Mutations in a minibinder designed against ribosome hibernation promoting factor

The target is ribosome hibernation promoting factor from Thermodesulfobacteriota, possibly a single domain of it: MMDFNFTFKGLDTSEAIKQYAEKKISKFEKYFEGPVNVQIVFRREKFREIVEIILKGDGEVLVAKEETSDIYEAIDLAYETLEKQVKKLKEKRKEFRKGKTVEISEEASSPNYEIKKIEVNHLSTTEAIKWLQKNHKESFLIFYNTDYDKLCVAYIKDDKPVVLVPEFA

The starting design is a 67-residue minibinder: SKDEESLRRLERQLSRAAQLLRDNLRAMAEEPDEVDPESFMQLAMLLQQFKQVLRQDIAEVRARMAQ

Predicted complex (target, then binder):
Amino acid sequence: MMDFNFTFKGLDTSEAIKQYAEKKISKFEKYFEGPVNVQIVFRREKFREIVEIILKGDGEVLVAKEETSDIYEAIDLAYETLEKQVKKLKEKRKEFRKGKTVEISEEASSPNYEIKKIEVNHLSTTEAIKWLQKNHKESFLIFYNTDYDKLCVAYIKDDKPVVLVPEFA
Amino acid sequence: SKDEESLRRLERQLSRAAQLLRDNLRAMAEEPDEVDPESFMQLAMLLQQFKQVLRQDIAEVRARMAQ
């Protein structure tokens, strides 16, 4: 079963838009064995129509963000983006079942776990890189980057630090 | 080799990023009053972008190793 949550920002709630998105995204239900939670945010900024969709089900998360001049077109593109992810997920599960692995503890603990709130360190780009290089080269760091005023991730590629600065125009 | 070690590290980072994304989205589903939806969506989008970058990095290393 799919449970839809809609949020409208910068535009009025529209039953037509909700029904269109729900009908399109409901087609993914057949790829999931358990319940699916769907979160959809519709945003209008000047001449841009933006849709952000998160599907979570069967221990997986699929995300799409599309931006066009037409909200229905944005939904269609988000559907295509999610469709590619869902098909890749189905291929991965087929290989896993053939492999007969016995590591399922992560799935067994999902219904009864509690998520702690995690404080995000406020760091400059340089401070984040210094932290990684000191003793954390096998890790990555999610931090609030004071140089860009946004969440960033820092990690190591080929012994070099890399900082990803997201662009969400 | 260096490429083999780099690949192993990238794959481990991808697995950790995927797990973190799943954990954050479970929190939003199970404790919706405890999270700001916009901040949570931003984090989810960041982690998804990071996963895609890691997949690209892995592909680049594998291509080097095939030559």

The site consists of strands and neighboring loops. Helix 1 of the binder passes over target F140, while helix 2 lies along a largely nonpolar surface that includes target V63, I142, L151, V153 and Y155. Charged target residues, among them E138, K157 and D158, border the site. Every structure and outcome described here is predicted by computation, not measured. All mutations are in the binder, and each trial is built on and compared with the running best, initially the starting design.

Trial 1 combines M28N in helix 1 with A44F in helix 2, and predicted affinity decreases sharply. Originally, M28 rests against target Q39 and A44 just reaches target I54. The variant cannot be placed reliably on the target, so its contacts are unknown. Lost methionine packing and crowding by the phenyl ring are both plausible causes.

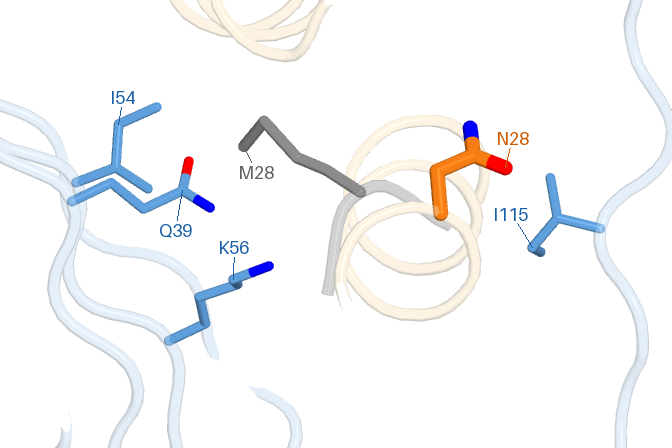
M28N near target Q39, I54, K56 and I115, with the old side chain gray, the new one orange and target residues blue. Each close-up shows one of several predicted models, with close polar atoms joined by dashes; the text counts only contacts that most of the models share.

In trial 2, S6N and K51R are predicted to boost binding. N6, in helix 1, preserves the serine's hydrogen bond to target D158, while neither lysine nor arginine at position 51 in helix 2 engages the target consistently. The binder settles differently, but these contacts do not explain the gain. Both mutations enter the running best.

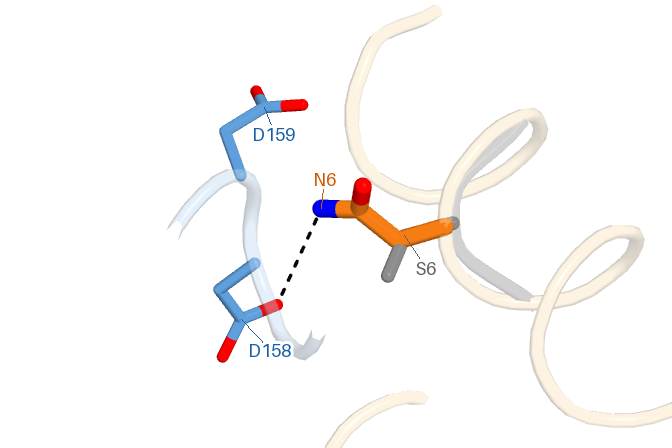
S6N beside target D158 and D159.

Trial 3 introduces R16H in helix 1 and E34N in the connecting loop; predicted affinity decreases. Histidine still lies against target F140 but lacks the arginine's hydrogen bond to the backbone of target E138, perhaps because it is shorter. N34 gives up marginal contact with target E114 and K116. The binder also moves, and its Q49 loses a hydrogen bond to the backbone of target E167.

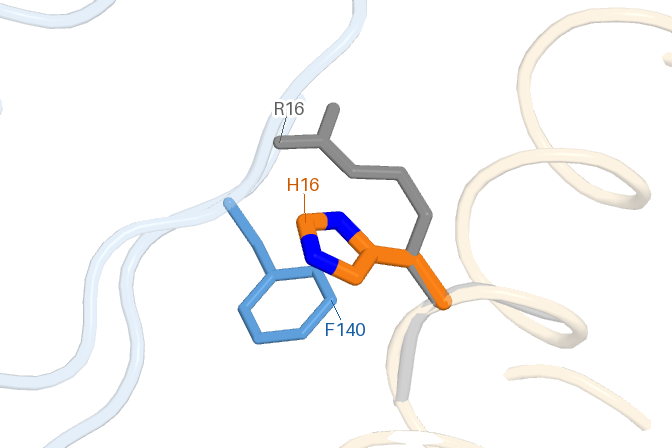
R16H beside target F140.

The helix 1 pair A17V and L20A, in trial 4, is predicted to diminish binding greatly. Valine meets target F140 as alanine did, but its branched side chain may fit poorly there. A20 loses the leucine's light contact with target F140 and I142, and binder L43 separates from target I118 and L151.

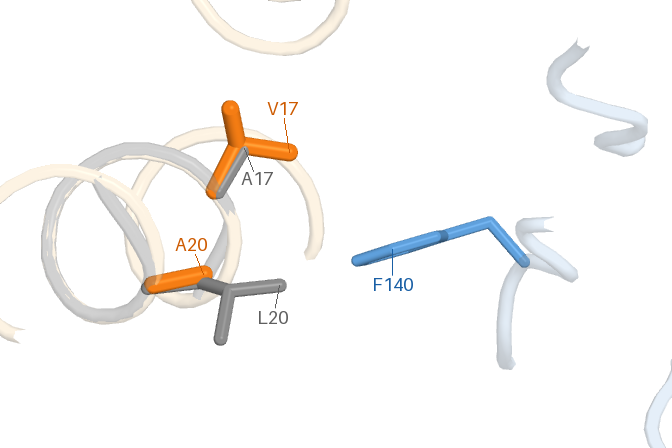
A17V and L20A near target F140.

With E38L and F40M, both in helix 2, predicted affinity decreases in trial 5. E38 has no persistent partner in the running best, and leucine only grazes target V41 and R43. M40 does not reproduce the ring's packing against target I118. The binder is displaced, and its Q49 leaves target P166 and E167.

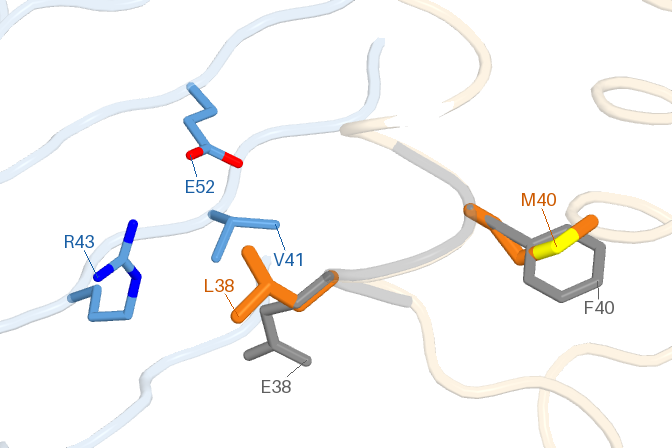
E38L and F40M with target V41, R43 and E52.

Trial 6 pairs F40D with R64K, near the end of helix 2, and predicted affinity decreases steeply. Aspartate, a poor match for a nonpolar partner, loses the contact with target I118. K64 retains the positive charge but not the salt bridge to target D158, which may depend on arginine's reach. The binding position changes too.

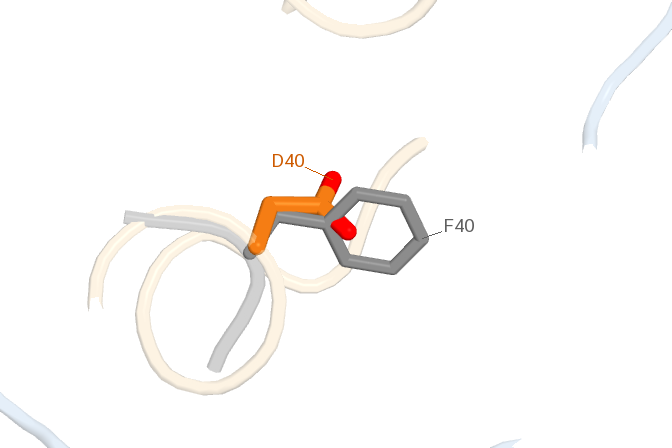
F40D, with no target residue close enough to be drawn.

F40Y and Q42M, the helix 2 mutations of trial 7, are predicted to diminish binding. Tyrosine adds only a hydroxyl, yet it leaves target I118 and merely brushes target K116. M42 loses the glutamine's faint contact with target F168. An aromatic ring at position 40 thus does not guarantee the same packing.

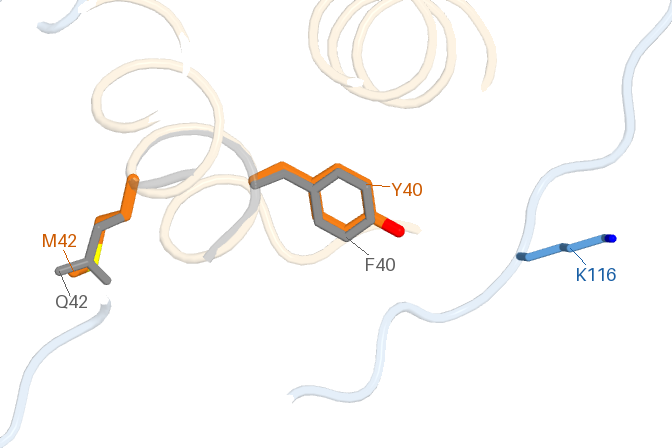
F40Y and Q42M with target K116.

In trial 8, L54I and E60D in helix 2 bring a large decrease in predicted affinity. Isoleucine loses the leucine's contact with target Y155, and the shorter aspartate hardly reaches target K157, where glutamate forms a salt bridge. The binder also shifts. Both changes conserve chemical class, which suggests that shape or length matters here.

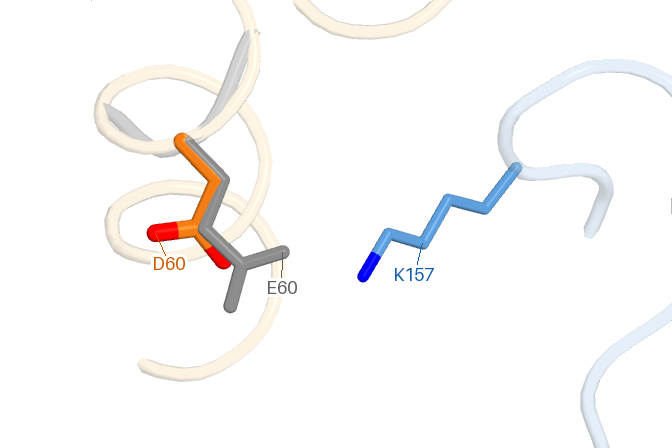
E60D beside target K157.

Trial 9 tests F50Y and D57E in helix 2, and predicted affinity decreases. Y50 occupies the same pocket of target F140, V153, Y155 and L164. E57 keeps the hydrogen bond to target Y155 and the salt bridge to target K157, and adds packing against that tyrosine. The contacts do not account for the loss, although burying a hydroxyl could be costly.

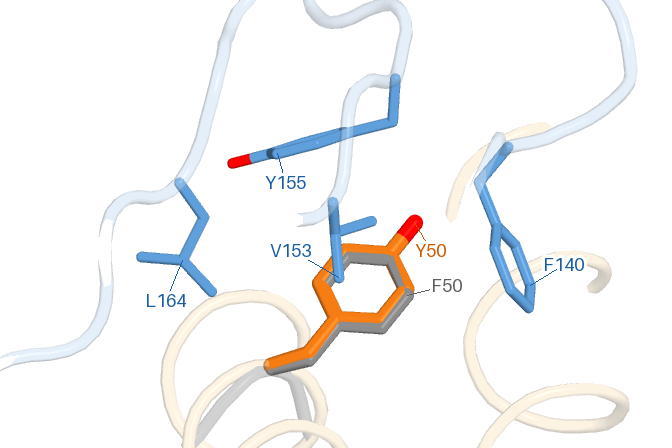
F50Y among target F140, V153, Y155 and L164.

Trial 10, with L20R in helix 1 and L43W in helix 2, is predicted to diminish binding strongly. R20 leans on target F140, which leucine only skims. Tryptophan keeps the leucine's contacts with target I118 and I142 but not L151. The binder moves and its Q13 leaves target S139 and F140, possibly because the larger side chains do not fit the original arrangement.

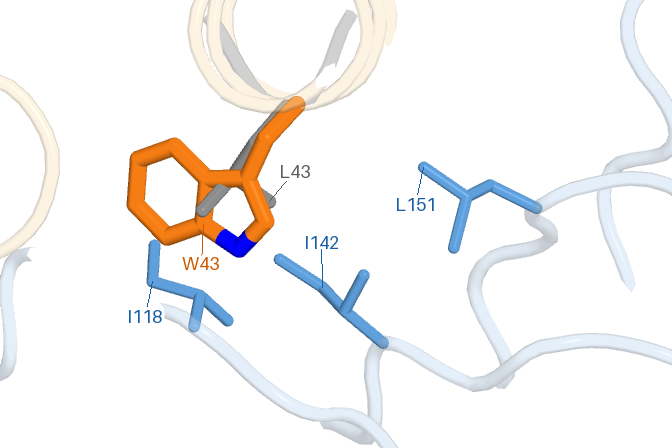
L43W with target I118, I142 and L151.

For the loop mutation D36Q together with L43D in trial 11, predicted affinity decreases drastically. D36 has only a tenuous contact with target K116, whereas L43 sits among target I118, I142 and L151. No dependable complex is obtained for the variant. A charge directed into that nonpolar patch is the likelier cause, though the pair is not separated.

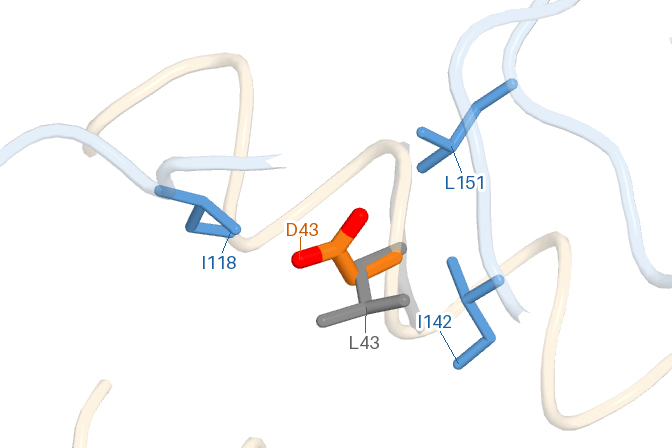
L43D with target I118, I142 and L151.

Trial 12 makes R12E in helix 1 and D33Y in the loop, leaving predicted affinity essentially unchanged. The charge reversal removes a salt bridge to target E138, and position 33 has no lasting contact either way. As the binder adjusts, its R26 meets target Y113. The salt bridge may be dispensable or its loss offset; neither mutation is kept.

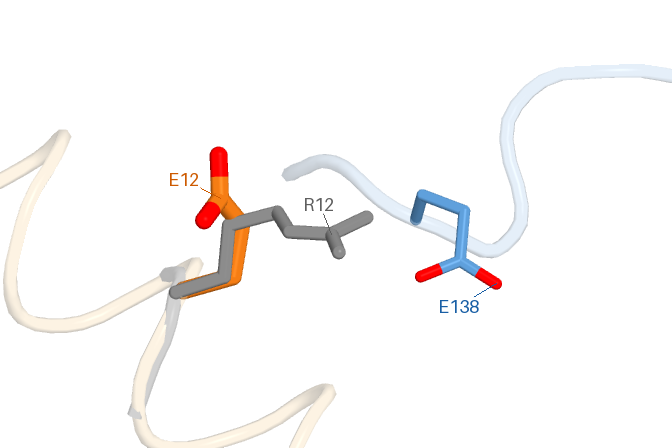
R12E near target E138.

In trial 13, which combines Q13N in helix 1 with S39Y in helix 2, predicted affinity increases. N13 stays against target F140 but loses the hydrogen bond to the backbone of target S139. Position 39 trades contact with target I118 for contact with L151, while binder L43 leaves that leucine and binder F40 leaves target I118. Binder L10 and L25 gain packing with target Y155 and K56, respectively. This redistributed packing may outweigh the losses, and both mutations are carried forward.

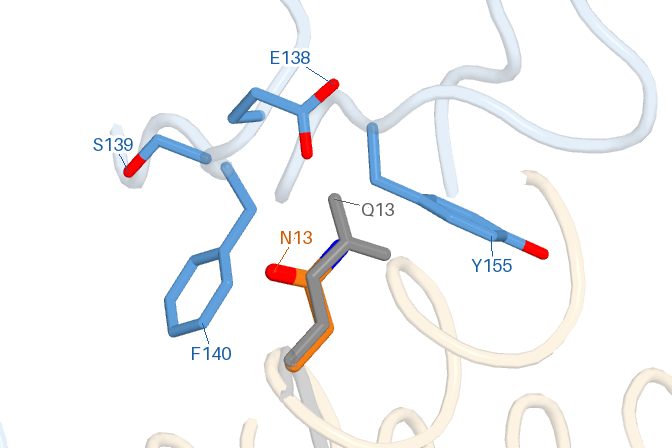
Q13N with target E138, S139, F140 and Y155.

L20G in helix 1 and Q49I in helix 2 are predicted to diminish binding in trial 14. Glycine removes a slight contact with target I142 and tends to loosen helices. Q49 lies against target P166 and hydrogen-bonds to the backbone of target E167; isoleucine cannot make that side-chain bond and only skirts target P166 and F168. The binder shifts, and its R12 and R16 lose their polar links to target E138.

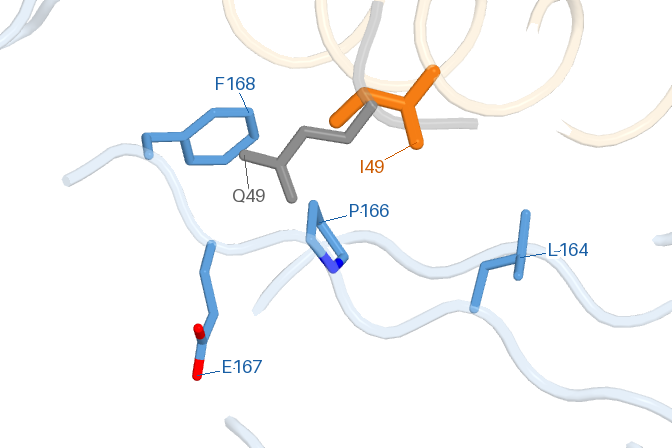
Q49I with target L164, P166, E167 and F168.

Trial 15 introduces K2S near the N terminus and Q42S in helix 2, and predicted affinity increases. S2 drops the lysine's weak contact with target D159, but binder S1 now hydrogen-bonds to that aspartate through both backbone and side chain. S42, like glutamine, is only loosely in touch with target L151. The anchored terminus may explain the gain, despite losses that include the bond from binder R16 to target E138. Both mutations join the running best.

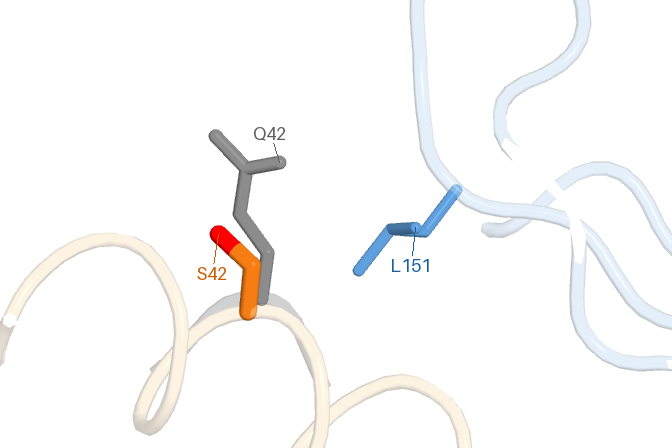
Q42S beside target L151.

With F40L and M45A in helix 2, trial 16 shows a large decrease in predicted affinity. F40 by now rests against target I115 and K116, contacts that leucine does not maintain. M45 spans target E52, K65 and F168, whereas alanine scarcely reaches target V63. Binder Q48 also parts from target V61 and V63. The smaller side chains probably leave the interface underfilled.

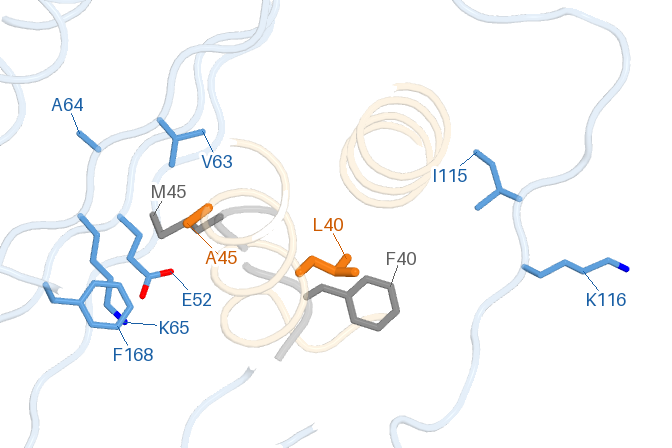
F40L and M45A with target E52, V63, K65, I115, K116 and F168.

Trial 17 combines R16I and A17V in helix 1, which are predicted to diminish binding substantially. Both positions still contact target F140, but the binder moves, and its E38, Y39 and M41 lose contacts with target K9, L151 and Q39, respectively. The large loss shared with trial 4 casts suspicion on A17V, although it is never tested alone.

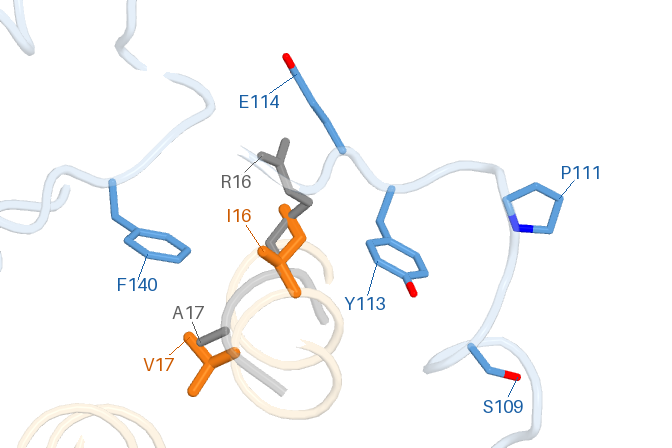
R16I and A17V with target Y113, E114 and F140.

The best design overall comes from trial 15 and carries K2S, S6N, Q13N, S39Y, Q42S and K51R. Its predicted affinity is far above that of the start, and its interface is modelled with confidence: SSDEENLRRLERNLSRAAQLLRDNLRAMAEEPDEVDPEYFMSLAMLLQQFRQVLRQDIAEVRARMAQ

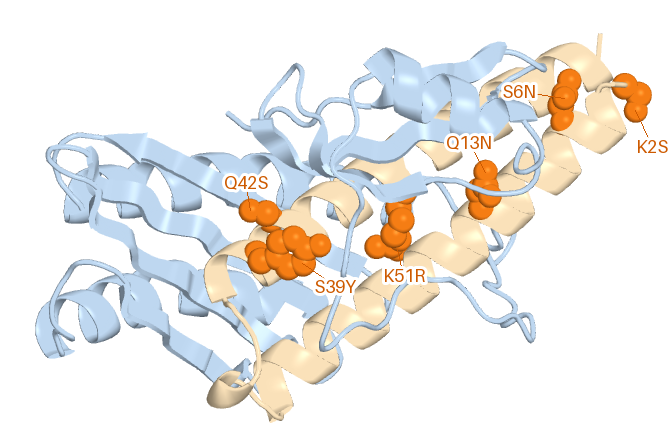
The final complex, with the target pale blue, the binder pale orange and side chains that differ from the start as orange spheres.

Because mutations come in pairs, preferences at single positions remain inferences. The predictions favor a well-fitted nonpolar face on binder helix 2: F50 in the pocket of target F140, V153, Y155 and L164, L43 against target I118 and I142, and L54 against target Y155. They also favor phenylalanine at binder position 40, a long side chain such as methionine at 45, and Y39 accompanied by N13. Binder M41 and L46 pack extensively but are untested. On helix 1, R16, a small residue at 17 and L20 appear to suit target F140.

Around this core, the predictions favor polar binder residues with suitable reach: S1 for target D159, N6 and R64 for target D158, D57 and E60 for target K157, and Q49 for the backbone of target E167. They disfavor variants with charge or extra bulk at binder position 43, valine at 17, smaller residues at 20 or 45, or replacements for F40. Even conservative substitutions at established contacts often accompany weaker predicted binding.